Q: The target is a bacterial Zn-ribbon domain-containing OB-fold protein: MAWTKPIPVVEKVMKPFWEGLKNHRFLLMKCNECGAWYWPATYCRNHRNKPFFGSLSWTDASGQGKIISFNVTRVAMRPAFKDETPYVYALIQLSEGPIISSNIINCPAESVHIDMPVRVVYRDVAEINLTIPYFEPL

The starting minibinder is: GYELTEDQKHLVLLLLGNLPVMRDFPDDTKVYIEFYLPYEKRPVVFTAVRGMREYVRKYGPYLN

Folding the sequences together gives this model.
Amino acid sequence: MAWTKPIPVVEKVMKPFWEGLKNHRFLLMKCNECGAWYWPATYCRNHRNKPFFGSLSWTDASGQGKIISFNVTRVAMRPAFKDETPYVYALIQLSEGPIISSNIINCPAESVHIDMPVRVVYRDVAEINLTIPYFEPL
Amino acid sequence: GYELTEDQKHLVLLLLGNLPVMRDFPDDTKVYIEFYLPYEKRPVVFTAVRGMREYVRKYGPYLN
């Protein structure tokens, strides 16, 4: 099937995240000094008053988290989504701290709940040359 | 309790910000979308694009 969903906008600062996904690696930014995690940041918030902000590196993360909140779409606004309902979109608190949003797949929509543990699943989409990070029950 | 907390309102806004093209469709476009929020047993439900646009206008100066 052709990709008919919105194409993610890849910001320059996020290029390493998206390149990591193509290799099925889930990268987050981590402070090299104190270990705080971000998705994304340009500096570590714990070192804000230094002459040079603490450096951050894209670091392999767990790809795991829990659902904070979600919506279930049962009737879609776009005809292209009609056959994909019901579908679930969630805010996910990653184990490392940052929040990401994506669809929850590989389970019935009715099984999804707040605090549900989830893990990343990589969906390679050749038509747009991207890998989409969906999440599934852990 | 029928009033969402400020945190719950923010969660709805974040989730709405990722729904495609609600601004390009007429207000009477039918949807059925249930929003599940922490500490709330009943979902917040939208049945038309109008309701979602009104929510964004009321609570969403920080959306986009």

Where do they meet?

A: The binder's first strand pairs with the target strand running from F70 to V75, while its first helix covers target I68, S69, Y89 and L91. All structures and outcomes here are computed, and none comes from an experiment.

Q: What do the binder mutations F25E and V49F do?

A: Their predicted effect is strongly negative. Loop residue F25 lies against target M77 and R78, and V49, in the second helix, also touches M77. Adding charge and bulk around that methionine may spoil the fit, though the variant cannot be placed reliably. The start remains the template, the design that mutations are made on.

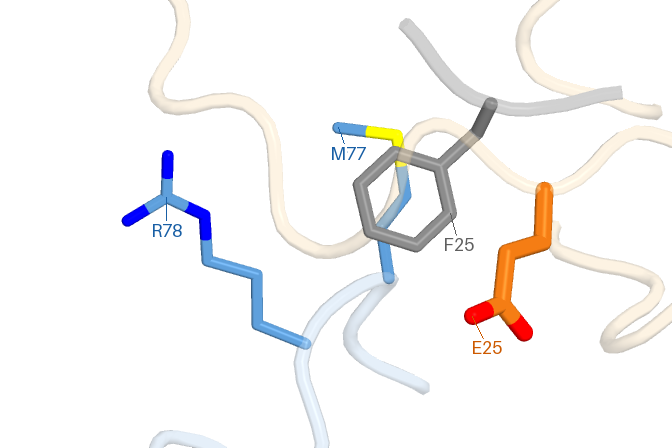
F25E is overlaid on the earlier pose near target M77 and R78, with the old side chain gray, the new orange and target residues blue. These views use one predicted model apiece and draw its polar contacts as dashes; the discussion ignores those that don't recur across predictions.

Q: And L15N with Y32E?

A: Binding is far less likely, by the model. Binder L15 nestles among target F70, Y89, A90 and L91, and Y32 lies along target R74 and V75. No dependable pose emerges, perhaps because polar replacements serve these packing roles poorly.

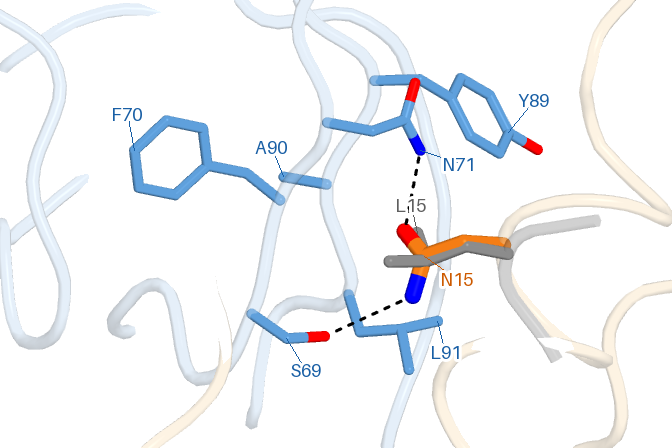
L15N is shown with target S69, F70, N71, Y89, A90 and L91.

Q: What about L14F and F25Y?

A: The predicted effect is neutral, so the template stays. On the helix, F14 meets target L91 as leucine does. Binder Y25 keeps target M77 but loses R78, and binder L11 leaves target I68.

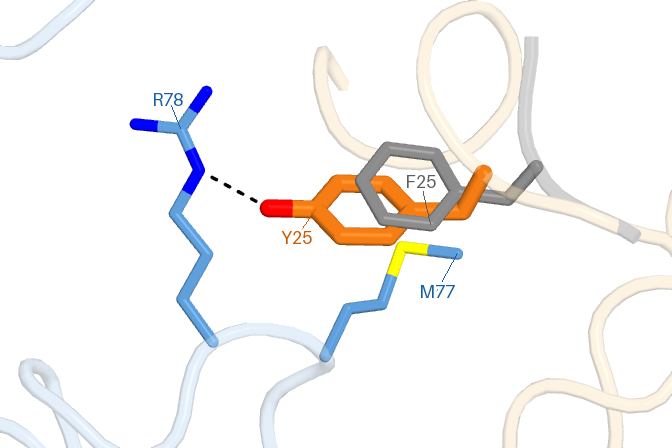
F25Y appears beside target M77 and R78.

Q: How do K30M and E34F fare?

A: The design becomes much less likely to bind, by the model, and has no trustworthy pose. Binder K30 only grazes the target, whereas strand residue E34 forms a salt bridge with target R74. Losing that charge pair is the likelier cause.

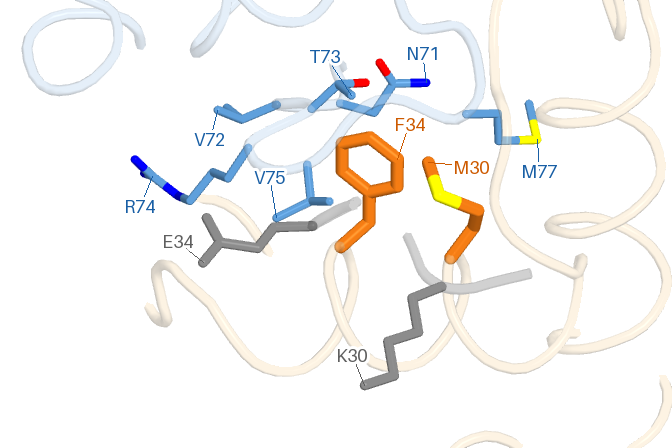
E34F and K30M are overlaid on the earlier pose along target N71 to V75 and M77.

Q: And F25L with E34K?

A: The predicted effect is sharply negative. Placement is uncertain, but lysine could repel target R74, which glutamate attracts, and leucine offers target M77 and R78 less surface.

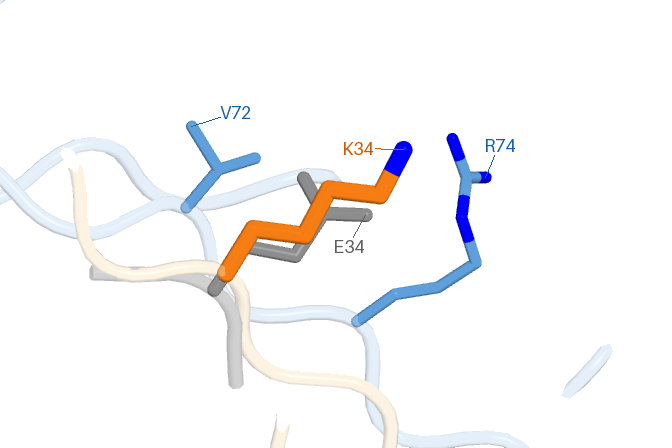
E34K is shown with target V72 and R74.

Q: What comes of P20K and Y32L?

A: Binding is more likely, by the model, and both enter the template. Binder P20 touches target P6, while K20 finds no lasting partner. Binder L32 preserves tyrosine's packing and backbone hydrogen bonds with target R74 and V75, so the ring seems dispensable. The contacts do not explain the gain.

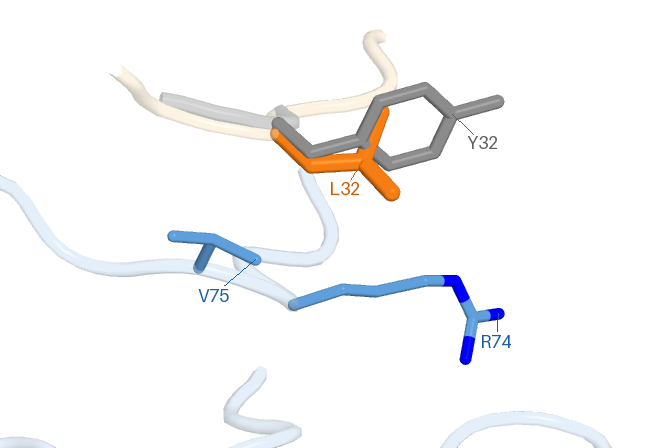
Y32L appears beside target R74 and V75.

Q: What does a round with E34Q and F35L give?

A: A large negative predicted effect, with no reliable pose. Glutamine is shaped like glutamate but lacks the charge to pair with target R74, and leucine removes the ring resting on target N71. Either could be responsible.

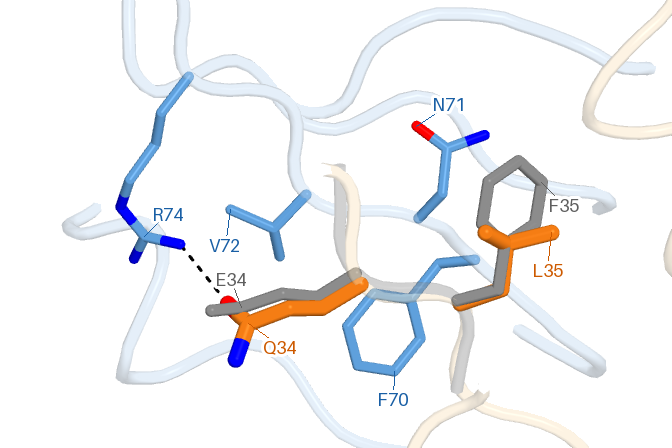
E34Q and F35L are shown with target F70, N71, V72 and R74.

Q: And T29V with E34L?

A: By the model, this variant is far less likely to bind. Loop residue T29 only brushes target M77, so suspicion again falls on removing the salt bridge to target R74, although the new arrangement is unresolved.

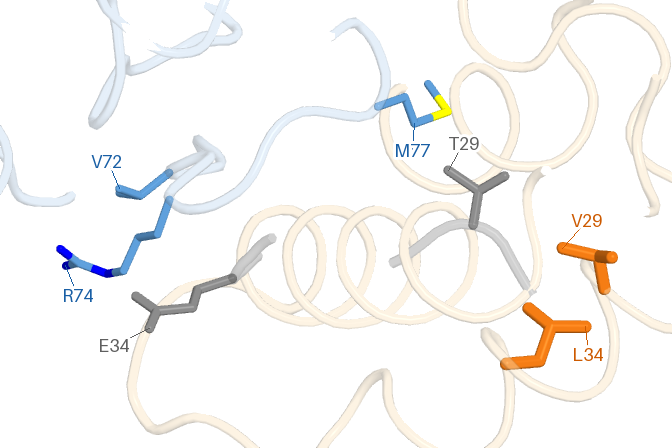
E34L and T29V are overlaid on the earlier pose near target V72, R74 and M77.

Q: What about L13R and F25W?

A: The predicted effect is strongly positive, and this becomes the template. Binder R13 reaches target L91, where L13 has no steady contact. Binder F25 touches only target M77 in the previous template, while W25 spreads across target A76, R78 and F81, plausibly because its broad ring suits aromatic and arginine neighbours.

The pose also shifts. Binder H10 gains contact with target I68 and a hydrogen bond to S69, while binder L15 withdraws from target S69, F70 and Y89. Neither mutation can be credited alone.

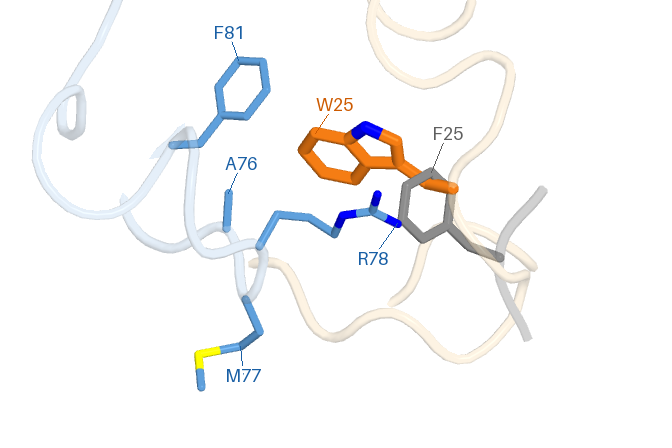
F25W is shown with target A76, M77, R78 and F81.

Q: How do L32F and E34D do?

A: They make binding much less likely, by the model. Binder F32 loses the backbone bond to target V75 and packs against A76. Binder D34 keeps the salt bridge to target R74, but the pose moves and binder H10 loses target I68 and S69. Charge alone may not ensure a good fit.

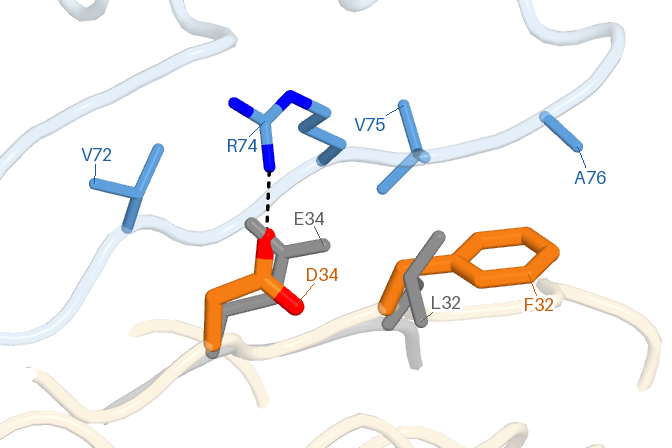
L32F and E34D appear with target V72, R74, V75 and A76.

Q: And R13E with K30E?

A: The predicted effect is heavily negative. Binder E13 gives up arginine's contact with target L91. In this template K30 lies against target M77 and bonds to its backbone, whereas E30 merely skims the nearby strand. Glutamate may be too short for the packing these longer side chains provide.

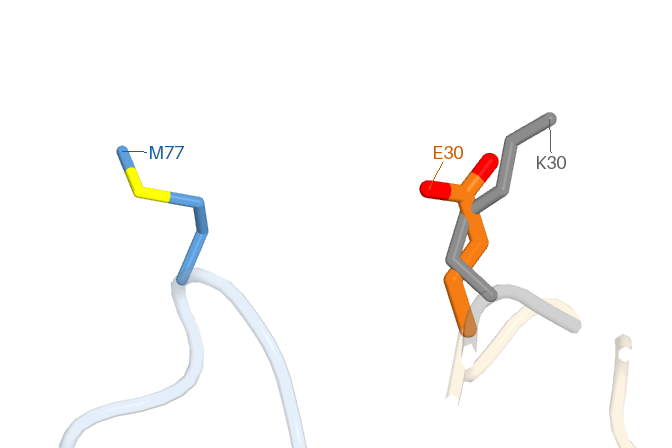
K30E is shown beside target M77.

Q: What happens with L32F and F35L?

A: The design is far less likely to bind, by the model. Position 32 still pairs with target R74 and V75, and position 35 still touches target N71, so the contacts leave the drop unexplained.

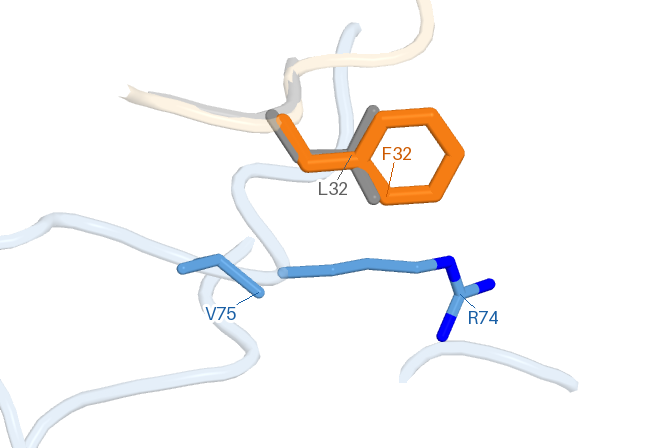
L32F appears with target R74 and V75.

Q: And I33N with F35N?

A: This round has a large negative predicted effect. Binder I33 rests on target N71 and T73, and binder F35 on N71. Although those partners are polar, asparagines yield no credible pose, possibly because they offer less packing surface and favor strands less.

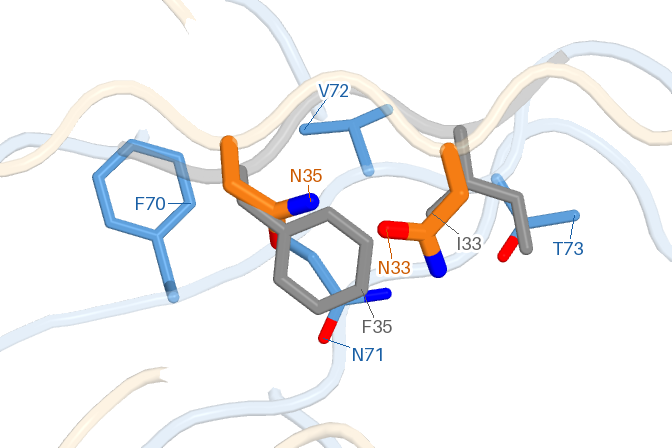
I33N and F35N are overlaid on the earlier pose along target F70 to T73.

Q: What about G17N and K30Y?

A: Binding is about equally likely, by the model, and the template is unchanged. Helix residue G17 hardly reaches target Y89, while N17 packs against it and forms a hydrogen bond. Binder Y30 retains the backbone bond to target M77 and also touches V75. Added contacts need not bring a gain.

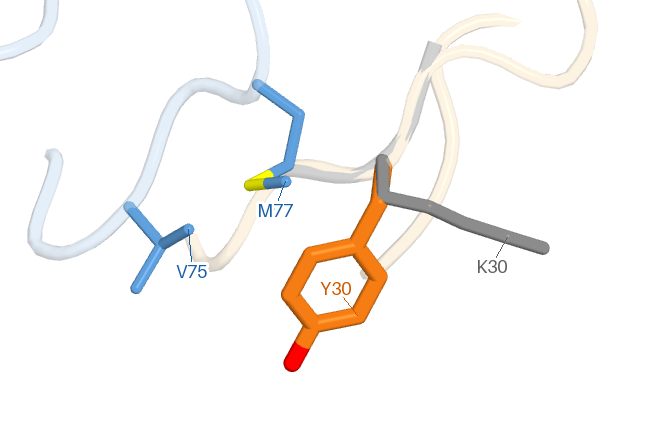
K30Y is shown with target V75 and M77.

Q: How do L14V and F35Y fare?

A: Their predicted effect is steeply negative. Binder L14 now covers target S69, F70, Y89, A90 and L91. The shorter valine reaches only Y89 and L91, and binder H10 loses its hydrogen bond to target S69. Binder Y35 still meets target N71, so an underfilled patch is a plausible cause, though the added hydroxyl may matter too.

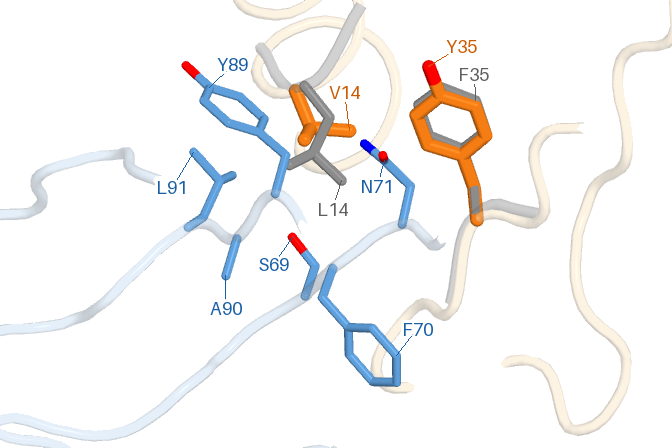
L14V and F35Y appear with target S69 to N71 and Y89 to L91.

Q: And H10Q with I33W?

A: By the model, binding becomes far less likely. Binder Q10 reproduces histidine's contacts. Binder W33 hydrogen-bonds to target T73 but leaves N71. Elsewhere, binder V21 loses target F81, W25 loses target A76, and K30 loses its backbone bond to target M77. Tryptophan's bulk may pry that region away.

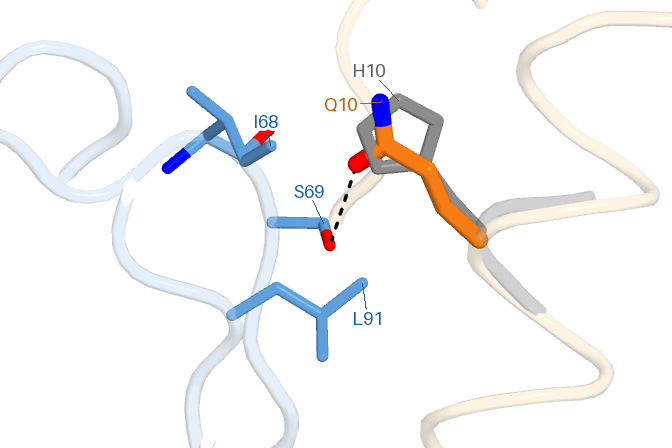
H10Q is shown with target I68, S69 and L91.

Q: What do R23W and F35M do?

A: The predicted effect is strongly negative, with no dependable placement. Loop residue R23 scarcely touches target P6, so removing the ring against target N71 is the more suggestive change, though it is not isolated.

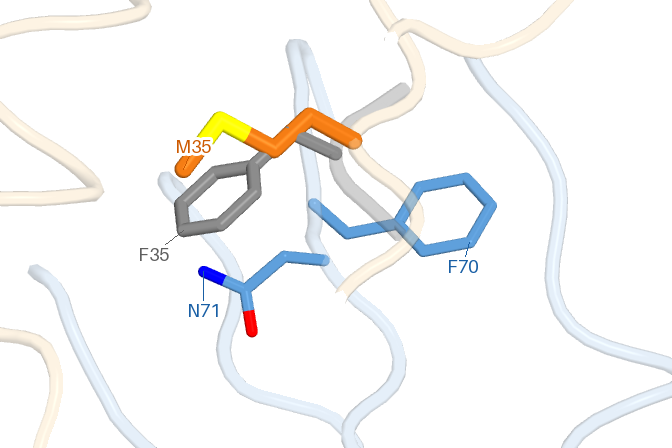
F35M appears beside target F70 and N71.

Q: Which design comes out best overall?

A: The template carrying L13R, P20K, F25W and Y32L, which by the model is far more likely to bind than the start and has a confidently predicted interface: GYELTEDQKHLVRLLLGNLKVMRDWPDDTKVLIEFYLPYEKRPVVFTAVRGMREYVRKYGPYLN

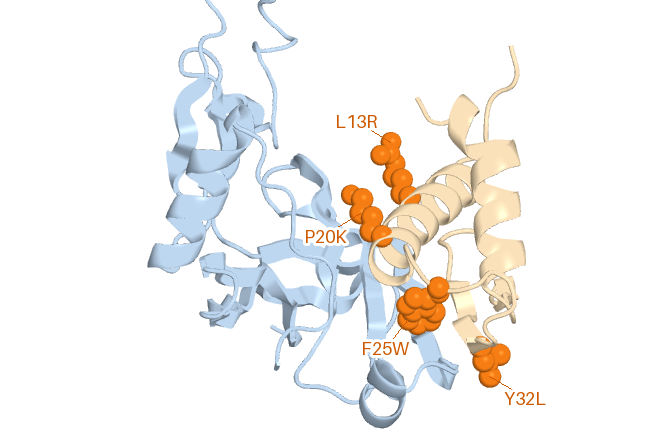
The final complex shows the target in pale blue and the binder in pale orange, with side chains that differ from the start as orange spheres.

Q: What does this target want from a binder?

A: The predictions favor backbone pairing with target F70, V72, R74, V75 and M77. On the binder's strand, they favor leucine at 32, glutamate at 34 for target R74, and isoleucine at 33 and phenylalanine at 35 against target N71. On the helix, they favor leucine at 14 over target Y89 and L91, a hydrogen-bonding side chain at 10 for target S69, and arginine at 13 beside target L91. In the loop, they favor tryptophan at 25 against target A76, R78 and F81.

They disfavor replacing binder E34 or F35, shrinking L14, enlarging I33, and introducing acids at 13, 25, 30 or 32. Because the mutations come in pairs, each single-position preference remains an inference.